Client: One target aspartate sits in a loop, meeting my nanobody through both its backbone and its charge. The target is a bacterial low molecular weight phosphatase family protein.

Target sequence: MSKKRILFLCTGNYYRSRYAEELFNHLAARDGLRWVATSRALALERGKDNVGPIARSTIAALTADSIAPAGANRMPLACTADDLAAADLVVAVKEAEHRALLTERFEGWEDRVIYWHVHDIDMAHPAQALAELKQHVTALAQQLAEAVKA

Starting nanobody: QVQLVESGGSLVQPGGSLRLSCAASGRLDLINNVGWFRQAPGKEREFVAAIRRRGSSTNYADSAKGRFTLSRDNTKNTVYLQMNSLKPDDTAVYYCAATLLIRFTSDQEEYAYWGQGTQVTVSS

Predicted starting complex, target first:
Amino acid sequence: MSKKRILFLCTGNYYRSRYAEELFNHLAARDGLRWVATSRALALERGKDNVGPIARSTIAALTADSIAPAGANRMPLACTADDLAAADLVVAVKEAEHRALLTERFEGWEDRVIYWHVHDIDMAHPAQALAELKQHVTALAQQLAEAVKA
Amino acid sequence: QVQLVESGGSLVQPGGSLRLSCAASGRLDLINNVGWFRQAPGKEREFVAAIRRRGSSTNYADSAKGRFTLSRDNTKNTVYLQMNSLKPDDTAVYYCAATLLIRFTSDQEEYAYWGQGTQVTVSS
Repeated sequence: MSKKRILFLCTGNYYRSRYAEELFNHLAARDGLRWVATSRALALERGKDNVGPIARSTIAALTADSIAPAGANRMPLACTADDLAAADLVVAVKEAEHRALLTERFEGWEDRVIYWHVHDIDMAHPAQALAELKQHVTALAQQLAEAVKA
Repeated sequence: QVQLVESGGSLVQPGGSLRLSCAASGRLDLINNVGWFRQAPGKEREFVAAIRRRGSSTNYADSAKGRFTLSRDNTKNTVYLQMNSLKPDDTAVYYCAATLLIRFTSDQEEYAYWGQGTQVTVSS
């Protein structure tokens, strides 16, 4: 009885894709979706100065919605070809940043990924970026729920 | 929501050609593949072909290979099925369908959105 897999990608797998993973899995459990999310970094090395396993802004945003992050102790993980091949749906959260990384590092995948367009206010305004991401993740979960009923 | 509208179905003689269109609207950002299925009277719906919404990759059923060609116009969010060398066995209602899945699939249950269908009739 296997679930379908969604893979969220961001640059470092420290805040944006971790938020997307945790929120999606919360919504999927709540709504009985047969989907599970995981997340990976397109350029793990660019987060070498990040402190801790997950961004405080990600924890704060999840806590504000009463979501206990199951993966709070997991360190960021680099994306592999096997991760991409195992996914049923792949989402990169910021096209302006992530299309180039996919083109460079995972040839052939740059056109197989769904790109979101979170605004370029990353570390300076993480709460605002996560609020935009919440809208995208919520819409995704709703769209998947509607697909099951059809 | 995603809406798909087919057009271009017609009566055509054997050996003729026809181009079907599928215009998509709504929340298209999560759609990975658009496909065509067909259903002849008294038969089950069967896969014809699918095209990736981004890039140029296609997948054709054996019955379509060499005769049918998929293309798309991203400025109009429209997928085209060019059907050549039509045979009476191609007579069917043709349905456009869309899936969120990355992989190509011929399983109609994996397509989340469907059009109303357009009739193609190939008569001798």

Consultant: That is target Asp88. Every structure and binding outcome here is computed, not measured. Asp88 forms a backbone hydrogen bond with binder Ile102 and a salt bridge with binder Arg103, both in CDR3. In CDR1, binder Leu30 rests against target Ile114, Leu140 and Gln143. Numbering is sequential along each chain, and the baseline is the best design so far.

Client: Explain what Asn32Glu with Ala112Tyr does to binding.

Consultant: The pair is predicted to impair it. Asn32 in CDR1 grazes target Leu89, Arg112 and Ile114, while Ala112 in CDR3 sits against target Ala147. The candidate has no reliable pose. Tyrosine may be too bulky, but either mutation could be responsible.

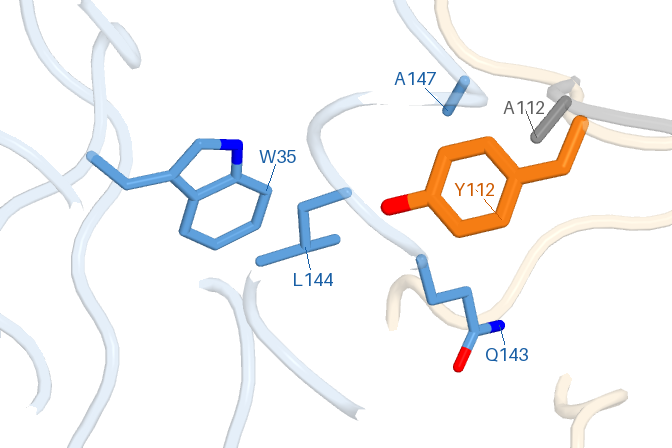
Ala112Tyr near target Gln143, Leu144 and Ala147, with the old side chain gray, the new one orange and target residues blue. These views use one predicted model apiece and draw its polar contacts as dashes; the text follows the consensus of the predictions, so the two can differ.

Client: Suppose I introduce Ile102Phe. What happens to binding?

Consultant: Predicted binding decreases. Ile102 nestles among target Asp88, Leu89, Val90, Trp109 and Arg112. With phenylalanine the binder cannot be placed confidently, suggesting too little room for a ring.

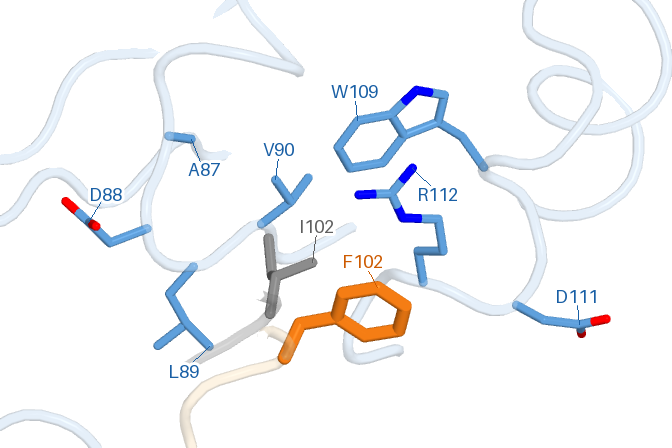
Ile102Phe beside target Asp88, Val90 and Trp109.

Client: What do Ile102Arg and Tyr113Trp do to affinity?

Consultant: They lower the computed affinity and leave the pose uncertain. Tyr113 in CDR3 only brushes target Gln143. Arginine would bring length and positive charge near target Arg112, a plausible problem that this pair doesn't isolate.

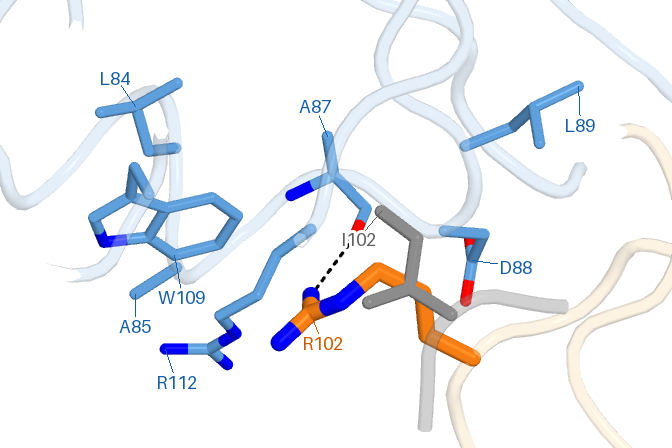
Ile102Arg with target Asp88, Trp109 and Arg112.

Client: True or false: the candidate with Arg27Gln and Tyr113Phe binds less tightly than the baseline.

Consultant: True, as modelled. Arg27 in CDR1 skims target Ala139 and Gln143, and Tyr113 skims that same glutamine. A charge and a hydroxyl go, and no dependable pose remains. Such faint contacts don't explain the loss.

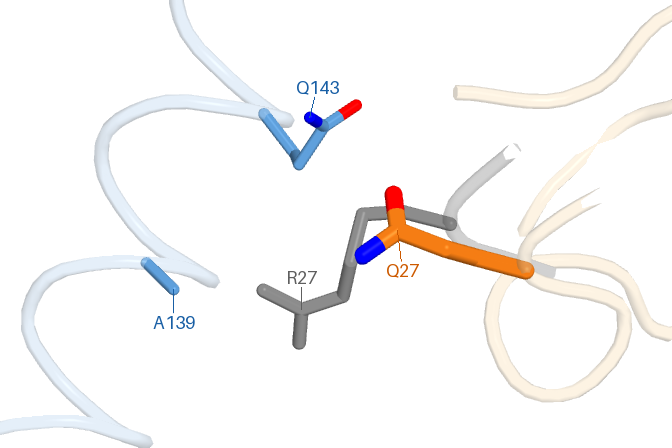
Arg27Gln near target Ala139 and Gln143.

Client: Explain what Glu110Tyr does.

Consultant: It impairs predicted binding. Glu110 in CDR3 forms a salt bridge with target Lys4, which neutral tyrosine cannot keep. That probably matters, though the new arrangement is unresolved.

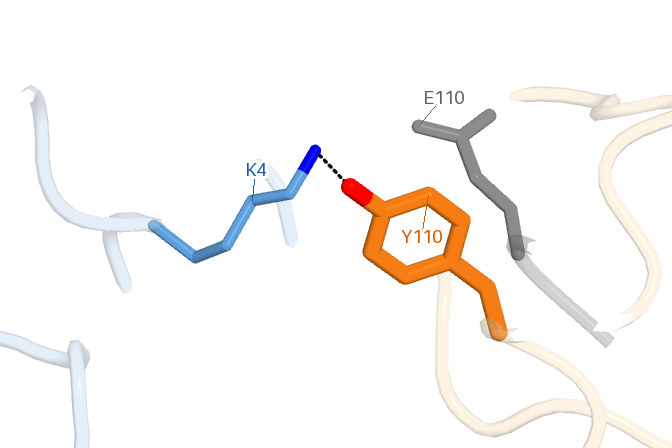
Glu110Tyr beside target Lys4.

Client: If I introduce Ile102Lys and Tyr113Leu, what happens?

Consultant: Binding is expected to decrease, and no convincing pose emerges. Lysine would put a long, charged chain in isoleucine's largely nonpolar niche, while leucine removes the ring near target Gln143. Their effects can't be separated.

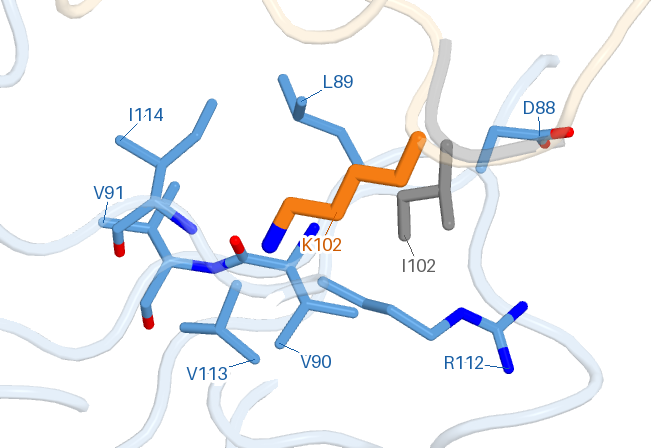
Ile102Lys laid onto the earlier design's pose, near target Asp88, Val90 and Arg112.

Client: What does Val34Ile do to affinity?

Consultant: It raises predicted affinity, so this candidate replaces the starting design as the baseline. Neither side chain at this CDR1 position keeps contact with the target, so contacts offer no explanation. The extra carbon might improve the nanobody's internal packing.

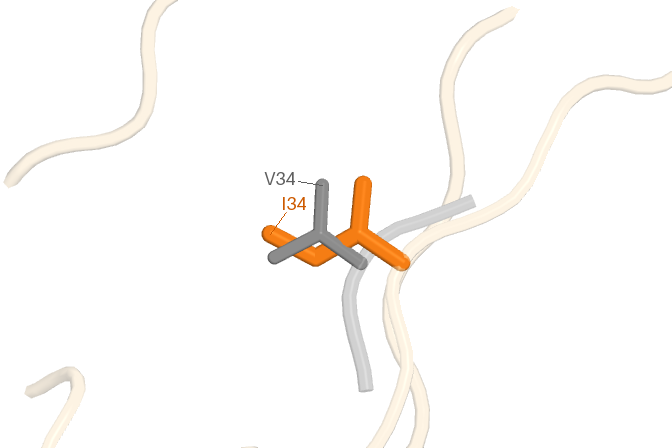
Val34Ile, with no target residue close enough to draw.

Client: True or false: adding Asn32Val makes this baseline bind less tightly.

Consultant: True, according to the prediction. Asparagine's light contacts with target Leu89, Arg112 and Ile114 give way to an uncertain pose, leaving the cause unclear.

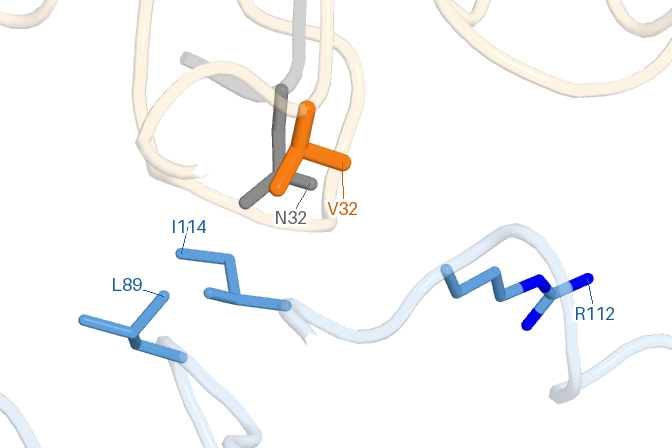
Asn32Val near target Leu89, Arg112 and Ile114.

Client: Explain the effect of Arg54Met.

Consultant: It impairs modelled binding. Arg54 in CDR2 grazes target Asp111, Val113 and Ile114, whereas methionine reaches only Asp111. Losing a positive charge near that aspartate may contribute.

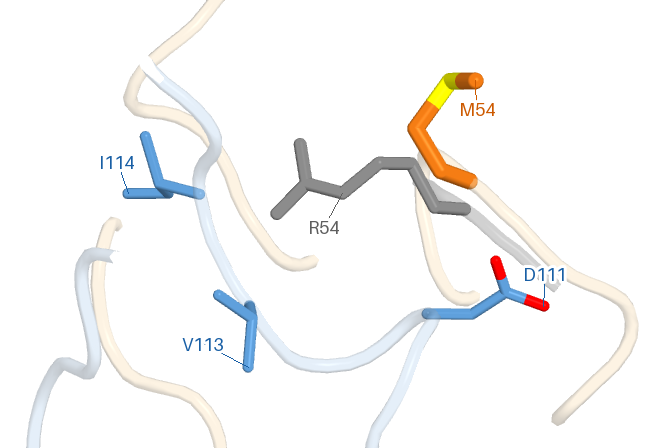
Arg54Met with target Asp111, Val113 and Ile114.

Client: Say I introduce Leu30Ile. What happens?

Consultant: Predicted binding stays about the same, and the baseline keeps leucine. Isoleucine holds on to target Ile114 and Gln143 but loses Leu140, suggesting that this contact is dispensable here.

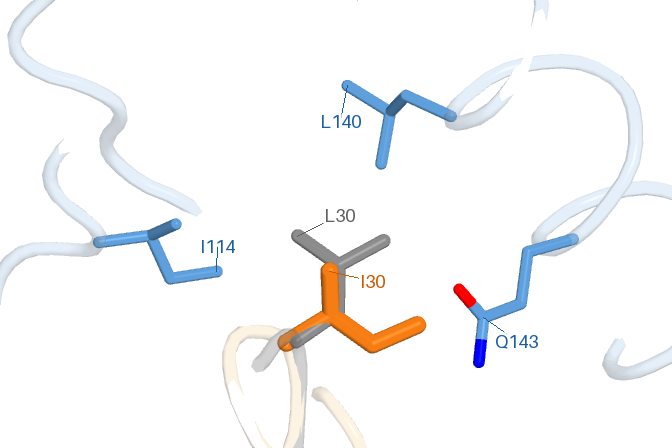
Leu30Ile beside target Ile114, Leu140 and Gln143.

Client: What do Leu101Met and Ile102Leu do to affinity?

Consultant: They lower it in the prediction. In CDR3, Met101 keeps leucine's contacts with target Lys4 and Asp88 and adds Trp35. Leu102 retains the backbone bond and contact with target Trp109 and Arg112, but stops packing against Asp88, Leu89 and Val90. Its different branching may fit poorly, although methionine could equally be responsible.

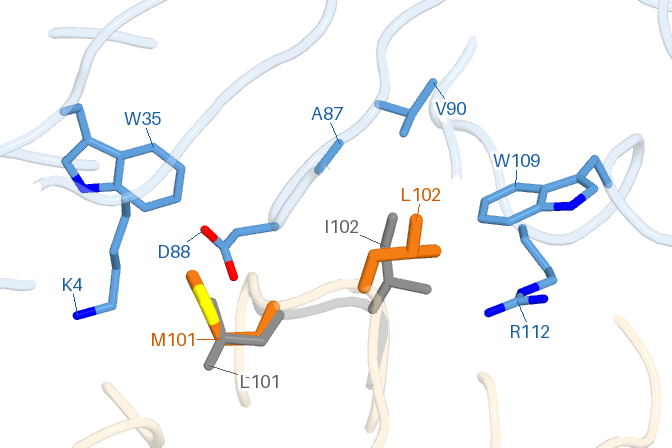
Leu101Met and Ile102Leu among target Lys4, Trp35, Asp88 and Trp109.

Client: True or false: Gly55Ile binds less tightly than the baseline.

Consultant: True, it is predicted to. Gly55 in CDR2 just reaches target Asp111, and with isoleucine the docking becomes unreliable. The loop may need glycine's small size or backbone freedom.

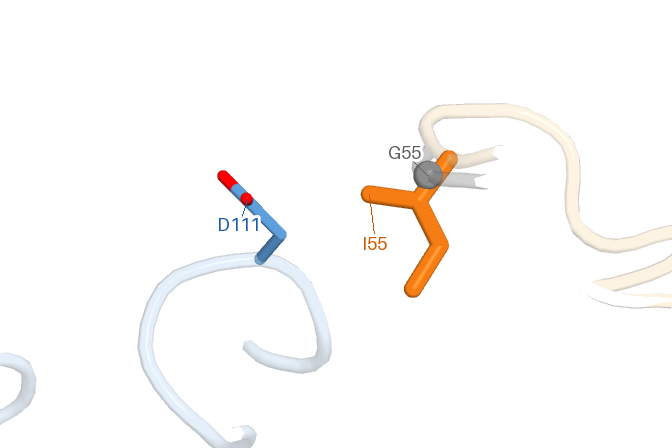
Gly55Ile near target Asp111.

Client: Explain what Ile102Tyr does.

Consultant: It greatly impairs predicted binding. Isoleucine's backbone bond to target Asp88 and its surrounding packing give way to no trustworthy pose. As with phenylalanine, the ring probably crowds the niche.

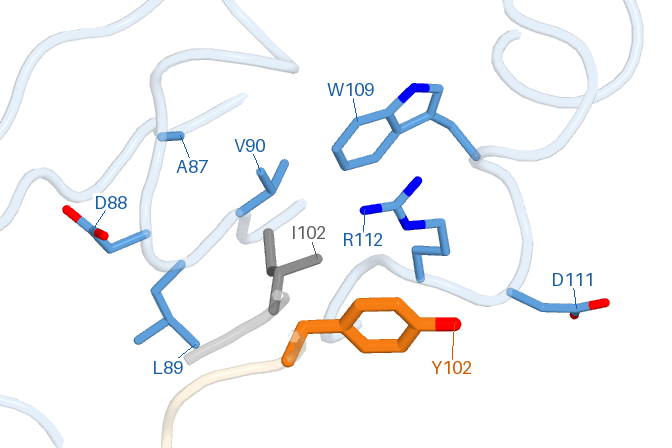
Ile102Tyr among target Asp88, Val90, Trp109 and Arg112.

Client: What happens if I introduce Leu101Gln?

Consultant: Computed binding decreases. Glutamine still lies against target Asp88 and trades packing against target Lys4 for a hydrogen bond to it. That bond may not repay the cost of stripping water from the amide.

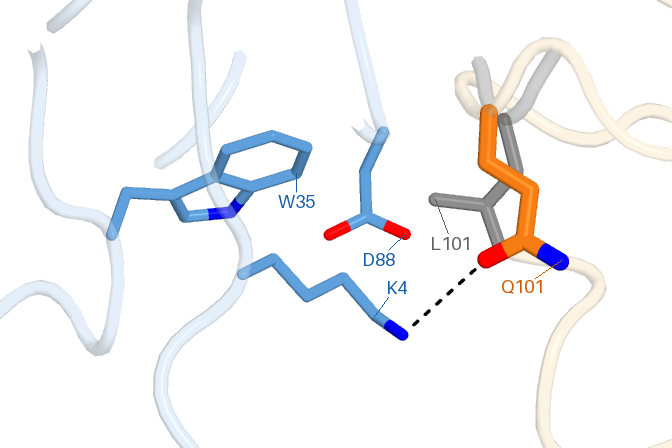
Leu101Gln beside target Lys4, Trp35 and Asp88.

Client: What do Leu30Asn and Ile102Ala do to affinity?

Consultant: They raise predicted affinity greatly, and both join Val34Ile in the baseline. Where leucine only packed, Asn30 hydrogen bonds to target Trp116 and Gln143, keeping contact with Leu140 but not Ile114. Ala102 sheds isoleucine's packing yet preserves the backbone bond to target Asp88. Binder Asn32 now settles against target Ile114, and binder Leu100 against target Gln143. A smaller residue may let the loops seat better while the amide anchors CDR1, but neither mutation earns the credit alone.

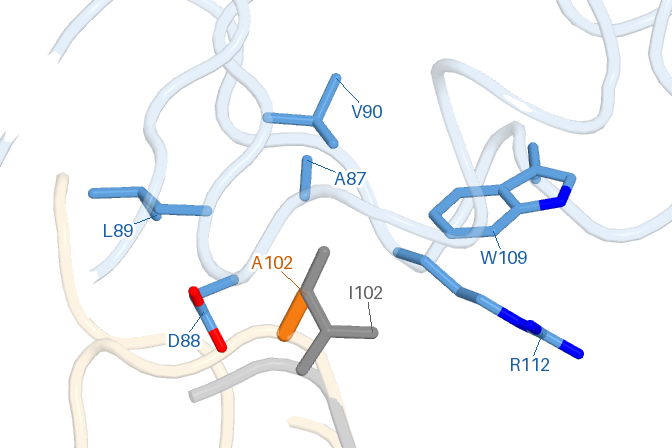
Ile102Ala with target Asp88, Leu89, Val90 and Trp109.

Client: True or false: adding Ile31Tyr and Arg54Lys loosens binding.

Consultant: True, predicted binding is far weaker. Ile31 in CDR1 brushes target Ile114 and Gln143, and tyrosine only the former. Lys54 stays near the like charge of target Arg99 and leans on target Asp111. Binder Ala102 and Glu110 gain contacts, but Asn30 loses target Trp116 and Leu140, and binder Arg27 loses a backbone hydrogen bond to target Gln143. Either mutation might be unseating CDR1.

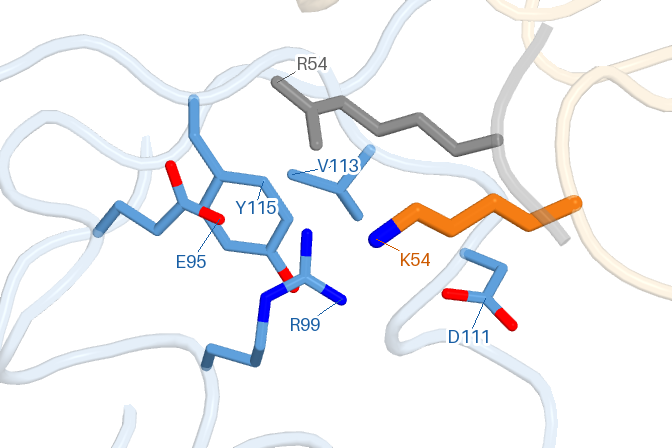
Arg54Lys near target Glu95, Arg99 and Asp111.

Client: Explain what Asn32Val does on the current baseline.

Consultant: It enhances predicted binding and is kept. Valine retains asparagine's packing against target Ile114 and adds Arg112. Binder Asn30, Arg52 and Leu100 gain target Ile114, Asp111 and Leu89, respectively. Meanwhile Arg27 loses its bond to target Gln143, Leu100 leaves target Leu144, and Leu101 leaves target Lys4. The same mutation hurts before Leu30Asn and Ile102Ala, so that pair may bring position 32 to where a nonpolar side chain pays off.

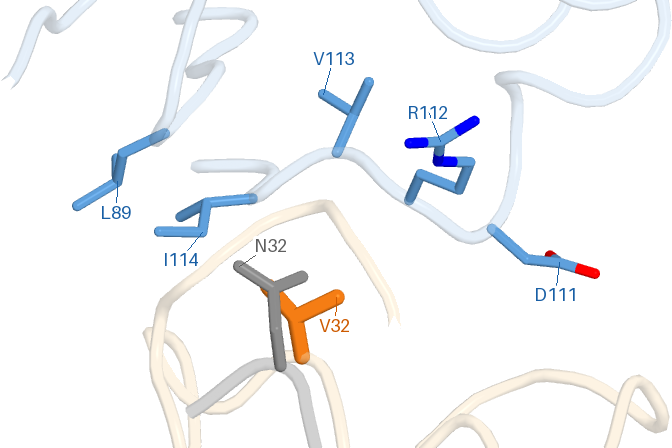
Asn32Val beside target Leu89, Arg112 and Ile114.

Client: Which design is best overall?

Consultant: The one carrying Leu30Asn, Asn32Val, Val34Ile and Ile102Ala. It is predicted to bind far better than the start, with a confidently modelled interface.

Final sequence: QVQLVESGGSLVQPGGSLRLSCAASGRLDNIVNIGWFRQAPGKEREFVAAIRRRGSSTNYADSAKGRFTLSRDNTKNTVYLQMNSLKPDDTAVYYCAATLLARFTSDQEEYAYWGQGTQVTVSS

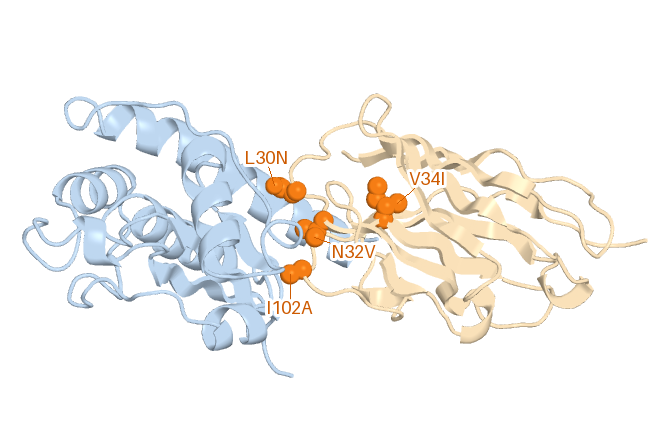
The whole final complex, with the target pale blue, the binder pale orange and side chains that differ from the start as orange spheres.

Client: So what does this target want from a binder?

Consultant: The predictions favor a CDR3 backbone hydrogen bonded to target Asp88, with a small residue at 102. In the final design that alanine also touches target Trp109 and Arg112. Around it, Leu100 and Leu101 cover target Leu89 and Asp88, Arg103 and Glu110 form salt bridges with target Asp88 and Lys4, and Tyr113 hydrogen bonds to target Gln143.

In CDR1 they favor Asn30, alongside Ala102, bonding to target Trp116 and Gln143. Valine at 32 helps once that pair is present, and isoleucine at 34 helps without a steady contact. In CDR2 they favor keeping Gly55 and also Arg54, which ends up salt bridged to target Glu95.

They disfavor aromatic rings at 102, probably long positive side chains there too, glutamine at 101 and tyrosine in place of the acid at 110.